# Redesigning a nanobody against a CinA family protein

The target was a CinA family protein from Alteromonadaceae, possibly a single domain of it: MTYLKENTKTALESIAQFCIEKELSVSCAESCTAGGIAYALTEIEGASSWFKESYVTYANSAKMHLVYVDEEILNKHGAVSEQTVVAMVKGCCARAAADIGISVSGIAGPGGGSEEKPVGTVWFAWSVAGEVVTAKQIFPGDRTAVRQAAIDFAITELAQQLIRR

The starting nanobody, numbered sequentially along its chain: QVQLQESGGGLVQPGGSLRLSCAASGSISSINIMGWYRQPPGKQREWVATIIRSGNTNYADSVKGRFAISRDNAKNTVYLQMNDLKPEDTAVYYCNAFEGYSTSWGQGTQVTVSS

The two are predicted to dock like this:
Amino acid sequence: MTYLKENTKTALESIAQFCIEKELSVSCAESCTAGGIAYALTEIEGASSWFKESYVTYANSAKMHLVYVDEEILNKHGAVSEQTVVAMVKGCCARAAADIGISVSGIAGPGGGSEEKPVGTVWFAWSVAGEVVTAKQIFPGDRTAVRQAAIDFAITELAQQLIRR
Amino acid sequence: QVQLQESGGGLVQPGGSLRLSCAASGSISSINIMGWYRQPPGKQREWVATIIRSGNTNYADSVKGRFAISRDNAKNTVYLQMNDLKPEDTAVYYCNAFEGYSTSWGQGTQVTVSS
């Protein structure tokens, strides 16, 4: 069970209220978080009214197959890149018929890092009404800490973007 | 980067039909995802319909069964057939294309459904 910070719980309530009031839906494409974002989003009672489906795109082939990421993007930029999370979020919204999307791809460790992309590197994308915002974070700690931080960041940042709308 | 131009908007009575066209400046055969969005007066832009390269389509609940998206790769054009139009369909309609990691938007076409 992912432990949610108090700020993350508040963000979830804000997202749910926004989606219910605006009659909007959310989906996500998750690599390193492995469904943890979807798990957190569904913590809110009644989430089935605005969250229908999501995609765990753990392998590169799943990114291509499930959310339509071009192989060229993965070959050129790697799975952990701005270009890949942008493609992931657009694909998941298209497939899920979702108004809002979240995508996450990163290196939770202990291996898989490089000098350019050290362990803890996580790229994010959010799509709202077809406009995409991205972010990169380098989280400290072990595999579990990186994955939990990524879940918290993805959710709290979405809530902030929705408040500004 | 592909440039998009919408056309076919106008004034129509409730229950009427319009077909919107989105002409691209180049080939659309390689474009993964194309779609339509709309911005009603005084409201935020909202998603309407999507078509992916394979031909699969999805629709917002508010238009499902009334609207149909299609693409003609030979003409580099995406269409939105809008039937049984309602006053709440009044909006500026925007075409959108996503290729690789880049998004392109058209300038929009006005659809007004008089009640």

All structures and binding effects here were predicted by computer, and none was confirmed by experiment.

## Round 1: N32G, I52V and Y59Q

The nanobody's Asn32, in CDR1, hydrogen-bonded to the target's Asp70 and the backbone of Tyr68. In CDR2, Ile52 rested against Tyr68, and Tyr59 grazed the target's Ala97.

Predicted affinity worsened sharply, so the starting design remained the reference, the best so far. The variant could not be placed reliably on the target. Losing an amide and trimming a hydrophobic side chain may have loosened the hold on the Tyr68 loop, though no replacement could be blamed individually.

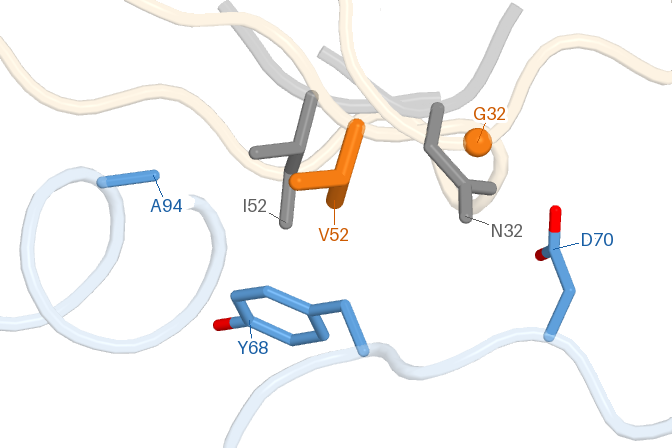
I52V and N32G near the target's Tyr68, Asp70 and Ala94, with old side chains gray, new ones orange and target residues blue. Each close-up shows one of several predicted models, with close polar atoms joined by dashes; the discussion ignores those that don't recur across predictions.

## Round 2: N32G and F98Y

Asn32 again gave way to glycine, while CDR3's Phe98, which lay against the target's helical Val86, Ala87 and Lys90, became tyrosine.

In silico, the pair looked like a major downgrade, with no trustworthy binding geometry. Glycine could not supply the side-chain hydrogen bonds, and tyrosine's hydroxyl may have suited the greasy patch poorly. Either could have been responsible.

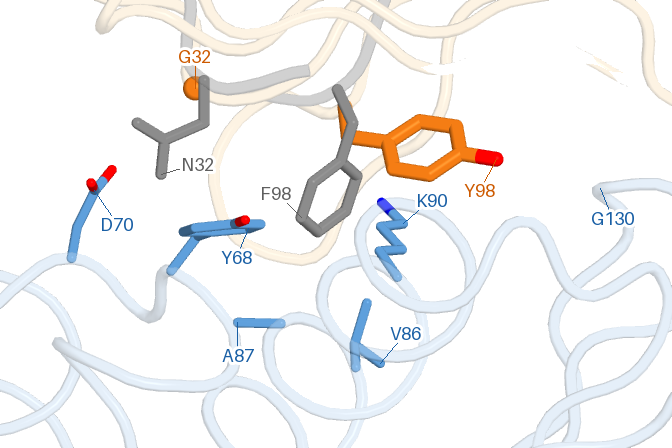
F98Y and N32G with the target's Tyr68, Asp70, Val86, Ala87 and Lys90.

## Round 3: N32L

Here only Asn32, the partner of the target's Tyr68 and Asp70, was changed.

With leucine in place, predicted binding fell steeply and the pose became uncertain. Leucine is close to asparagine in size but its side chain cannot hydrogen-bond, suggesting that this site needed polar chemistry as well as shape.

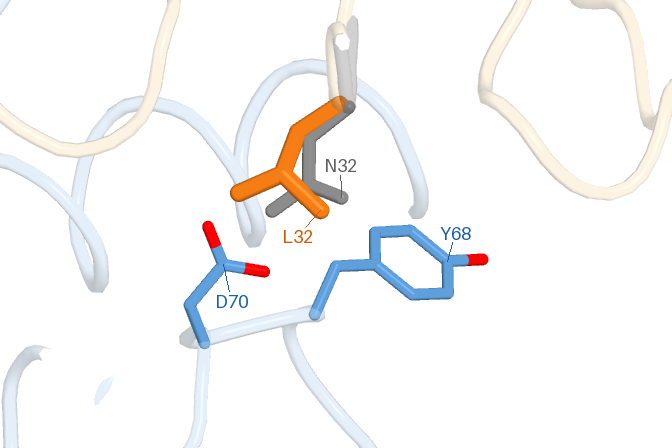
N32L laid onto the reference pose, beside the target's Tyr68 and Asp70.

## Round 4: I52R, F98Y and Y101R

Ile52 had leaned on the target's Tyr68, Phe98 on Val86, Ala87 and Lys90, and CDR3's Tyr101 on Ile73 and Gln83.

These replacements greatly reduced modelled binding, and no dependable pose emerged. Putting charged or polar groups into largely nonpolar contacts was a plausible cause, but their effects could not be separated.

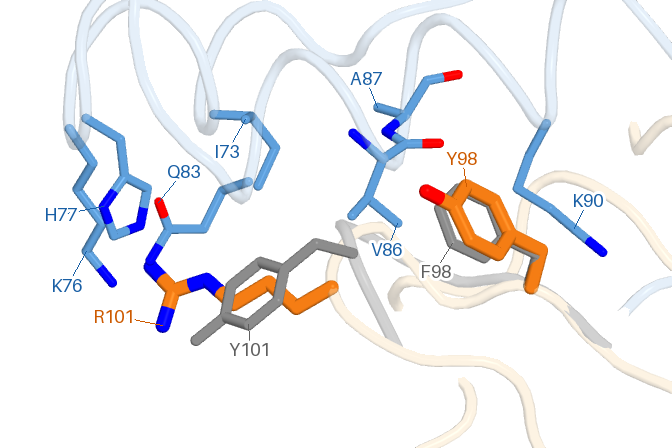
F98Y and Y101R laid onto the reference pose, near the target's Ile73, Gln83, Val86, Ala87 and Lys90.

## Round 5: Y101W

Tyr101, lying against the target's Ile73 and Gln83, was exchanged for tryptophan.

Predicted affinity was much worse, and the nanobody's placement was again unreliable. Aromatic character alone appeared insufficient, perhaps because the larger ring system did not fit where tyrosine had.

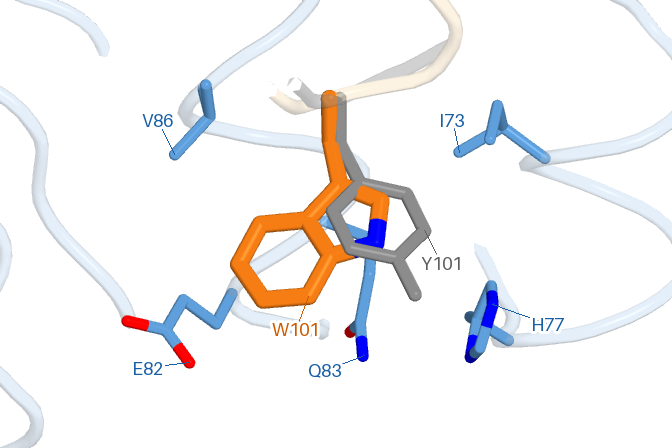
Y101W among the target's Ile73, His77, Gln83 and Val86.

## Round 6: T103D

Thr103, in CDR3, made only glancing contact with the target's Lys90.

The computed result was an upgrade, and this variant became the reference. Asp103 formed a salt bridge with Lys90, although the nanobody's framework Arg45 lost its own with the target's Glu131. A carboxylate likely suited the lysine's charged tip, complementing the nonpolar contact from Phe98.

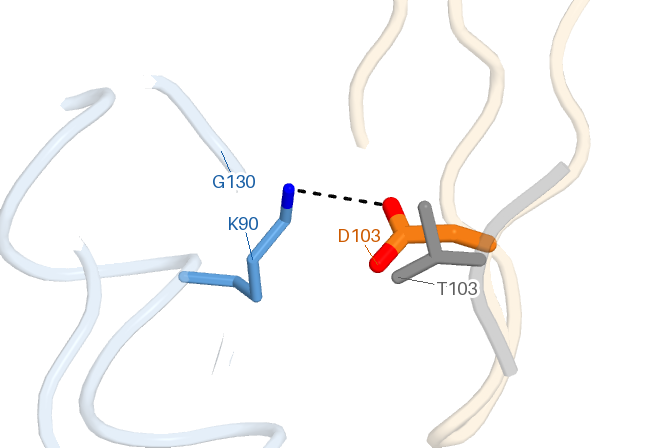
T103D beside the target's Lys90 and Gly130.

## Round 7: I31L

Ile31, in CDR1, had no consistent contact with the target.

With leucine there, predicted binding dropped far below the reference. Leu31 made no steady contact either, and the nanobody's Asn96 gained a hydrogen bond to the target's Lys90. The contacts did not explain the loss, though a change in CDR1's shape was conceivable.

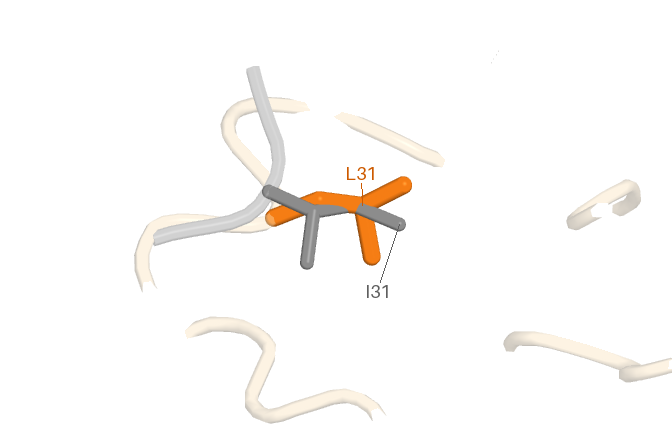
I31L, with no target residue close enough to be drawn.

## Round 8: E99K and S102E

Neither Glu99 nor Ser102, both in CDR3, touched the target steadily.

Together the replacements improved modelled binding, and both were carried forward. The new side chains also stayed clear of the target, while the nanobody's Gln44 lost a hydrogen bond to the backbone of the target's Arg165. The contacts offered no explanation, and rearranged charges may have acted indirectly.

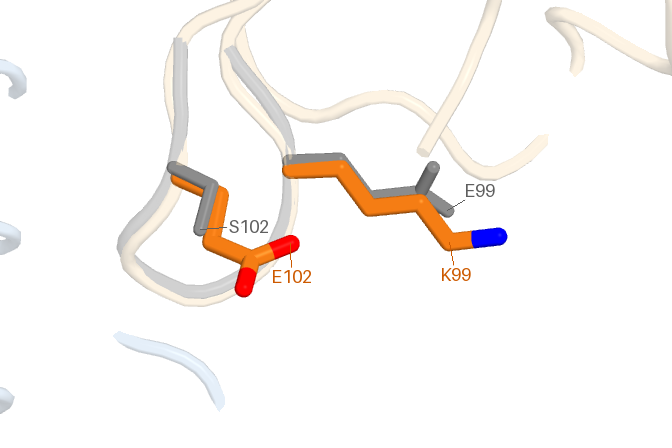
E99K and S102E, with no target residue within drawing distance.

## Round 9: Y101N and D103Q

Tyr101 had met the target's Ile73 and Gln83, and Asp103 had held the salt bridge to Lys90.

Predicted affinity worsened greatly. Asn101 kept Gln83 but lost Ile73, while Gln103 hydrogen-bonded to Lys90 and the backbone of the target's Gly130. The nanobody's Tyr37 and Gln44 also gained hydrogen bonds. These apparently could not make up for losing the ring and the charge together.

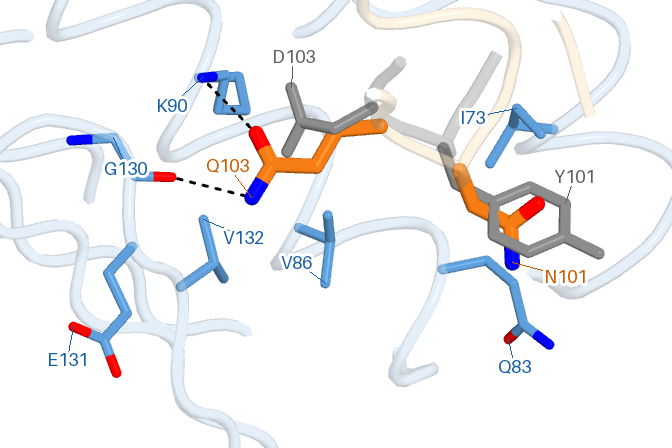
Y101N and D103Q with the target's Ile73, Gln83, Lys90 and Gly130.

## Round 10: I33F, R53K and S54N

CDR1's Ile33 sat against the target's Lys90 and Ala94. In CDR2, Arg53 formed a salt bridge with the target's Asp70, and Ser54 had no steady partner.

In silico, this combination looked like an upgrade, and it became the reference. Phe33 kept the old contacts and reached the target's Tyr68 and Gly91, while the nanobody's Ile52 gained Ala94. Lys53 made no lasting contact, and Asn54 just brushed Tyr68. Fuller packing between the target's loop and helix may have outweighed the lost salt bridge, though credit belonged to the set.

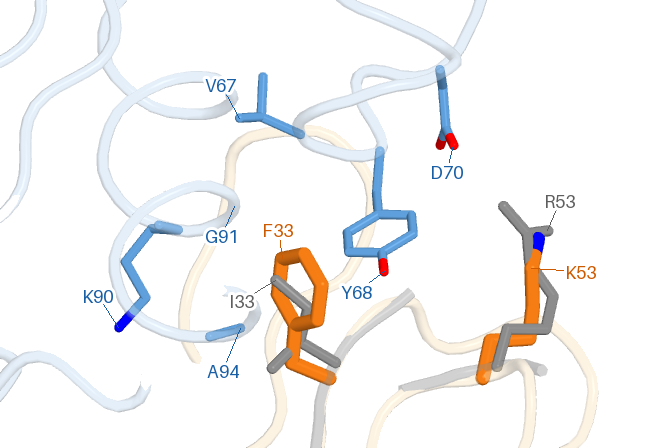
I33F and R53K near the target's Tyr68, Asp70, Lys90, Gly91 and Ala94.

## Round 11: F33I, N54S and D103T

Three positions reverted to their starting residues. Phe33 had spanned the target's Tyr68, Lys90, Gly91 and Ala94, Asn54 had skimmed Tyr68, and Asp103 had paired with Lys90.

With these reversions, predicted binding fell. Ile33 reached only Lys90 and Ala94, Ser54 had no stable contact, Thr103 scarcely met Lys90, and Ile52 lost Ala94. Thinner packing and the missing salt bridge probably shared the cost.

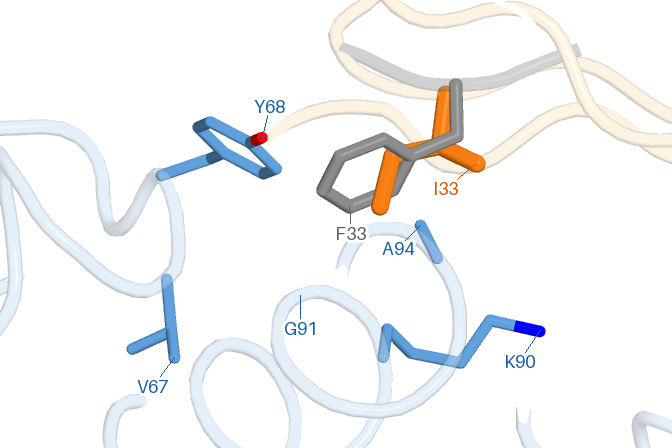
F33I with the target's Tyr68, Lys90, Gly91 and Ala94.

## Round 12: N58A and F98R

CDR2's Asn58 hydrogen-bonded to the backbone of the target's Ala94 and Arg95 and touched Ala97. Phe98 covered Val86, Ala87 and Lys90.

The pair severely reduced modelled binding and left no credible pose. Alanine lacked the amide for those bonds, and arginine would have brought positive charge to a hydrophobic patch beside Lys90. Either might have been enough.

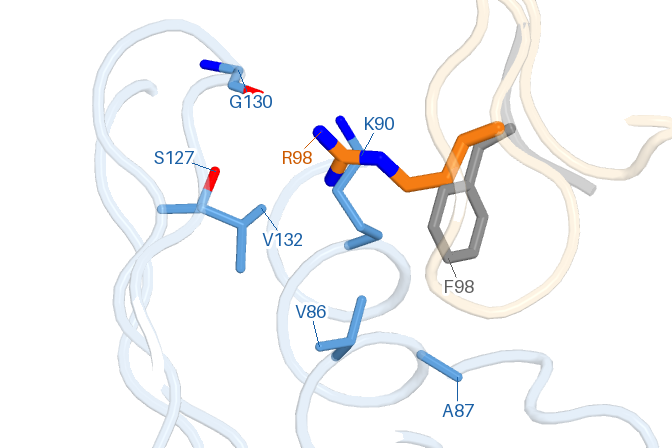
F98R laid onto the reference pose, near the target's Val86, Ala87 and Lys90.

## Round 13: Y101L

Tyr101's contact with the target's Ile73 and Gln83 was handed to leucine.

Predicted affinity was far worse. Leu101 touched the same residues, but the nanobody's Arg45 lost a hydrogen bond to the backbone of the target's Ala129, and its Thr50 lost contact with Ala94. Tyrosine's particular shape may have helped seat the whole nanobody.

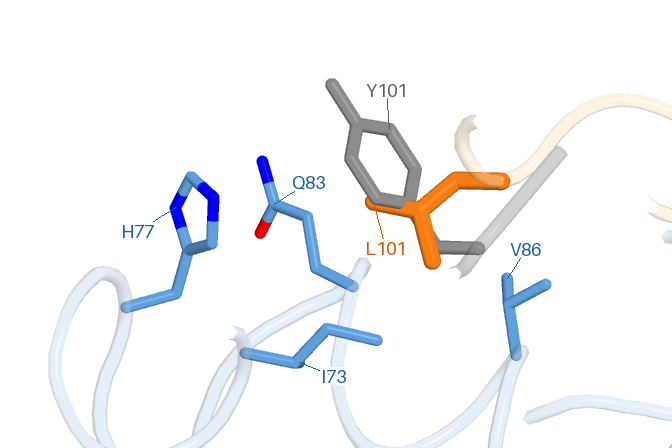
Y101L beside the target's Ile73, His77, Gln83 and Val86.

## Round 14: N54V

Asn54 lay at the interface's edge, in faint contact with the target's Tyr68.

The computed result was a downgrade. Val54 had no steady target contact. So light a touch explained little, and branched, nonpolar valine may simply have suited this CDR2 position less well.

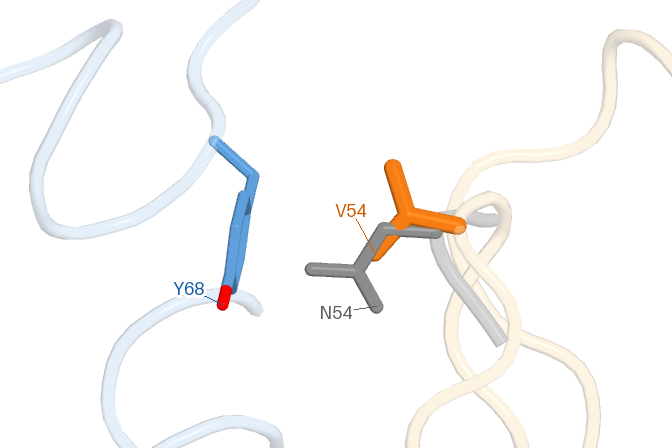
N54V near the target's Tyr68.

## Round 15: Y101R

Tyr101, the partner of the target's Ile73 and Gln83, became arginine, this time alone.

With Arg101 in place, predicted binding fell sharply. It left those partners for a salt bridge with the target's Glu82. The nanobody's Arg45 and Lys53 also gained salt bridges, but Asn32 lost its bond to Asp70, Arg45 its bond to Ala129, and Ile52 its contact with Ala94. As with the other replacements here, the likeliest problem was losing tyrosine's fit.

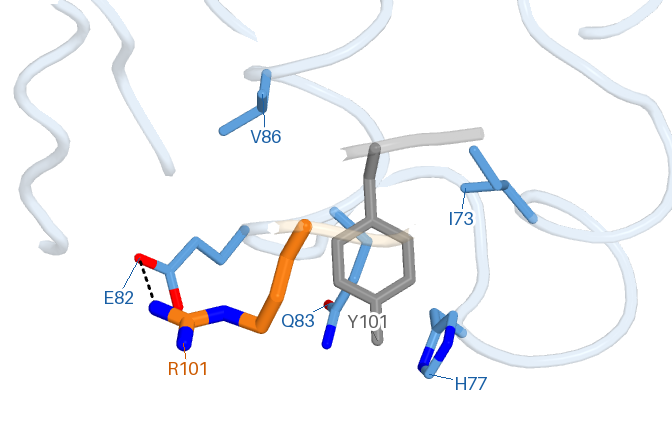
Y101R with the target's Ile73, Glu82 and Gln83.

## Round 16: F98L

Phe98, resting on the target's Val86, Ala87 and Lys90, was replaced by leucine.

This greatly reduced modelled binding. Leu98 retained Val86 and Lys90 but missed Ala87. The nanobody's Arg45, Lys53 and Asn96 gained polar contacts, while Asn32 lost the target's Asp70, Gln44 lost Arg165 and Ile52 lost Ala94. The smaller side chain probably underfilled the patch and let the interface shift.

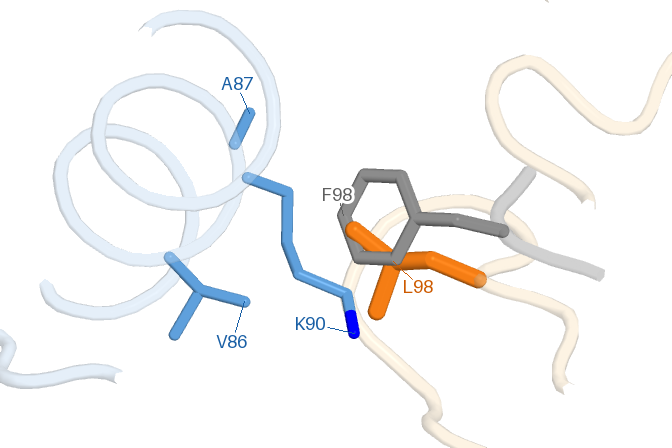
F98L against the target's Val86, Ala87 and Lys90.

## Round 17: F33N

Phe33 bridged the target's Tyr68 and the helical Lys90, Gly91 and Ala94.

Predicted affinity worsened markedly. Asn33 touched only Ala94, and the nanobody's Asn58 lost its hydrogen bond to the backbone of the target's Arg95. A small polar side chain seemed a poor substitute for a broad nonpolar ring.

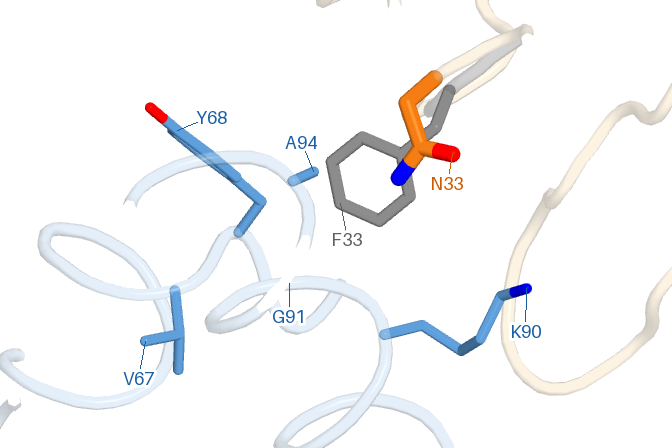
F33N near the target's Tyr68, Lys90, Gly91 and Ala94.

## What this target wants from a binder

The best design came from round 10 and carried I33F, R53K, S54N, E99K, S102E and T103D. It had a confidently modelled interface and was predicted to bind far better than the start.

Its sequence: QVQLQESGGGLVQPGGSLRLSCAASGSISSINFMGWYRQPPGKQREWVATIIKNGNTNYADSVKGRFAISRDNAKNTVYLQMNDLKPEDTAVYYCNAFKGYEDSWGQGTQVTVSS

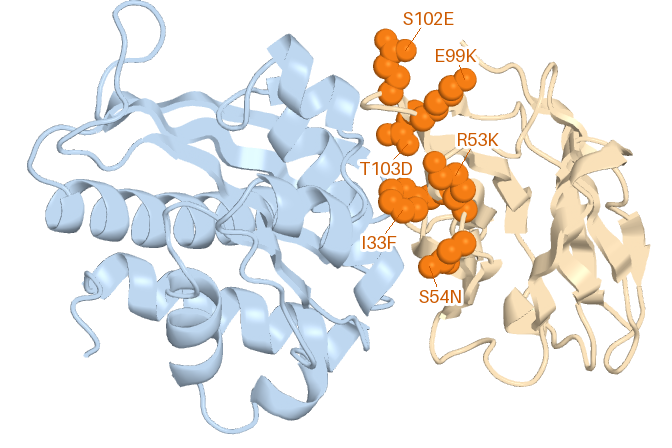
The final complex, with the target pale blue, the nanobody pale orange and side chains that differ from the start as orange spheres.

The predictions favor well-fitted aromatic rings against the target's helical face: Phe33 between Tyr68 and Ala94, Phe98 over Val86, Ala87 and Lys90, and Tyr101 against Ile73 and Gln83. They also favor a negative charge at binder position 103 for the target's Lys90, and Asn32's amide for Asp70 and the Tyr68 backbone.

The nanobody's Ile52 offers nonpolar contact to Tyr68 and Ala94, and Asn58 bonds to the target's backbone, though neither was changed alone. Framework residues Tyr37, Trp47 and Trp105 extend the contact surface over the target's loops.

The predictions argue against shrinking the rings, enlarging Tyr101, putting leucine at position 32, or trading close packing for extra polar contacts. Even positions with little or no target contact call for care, since the models preferred isoleucine to leucine at 31 and asparagine to valine at 54.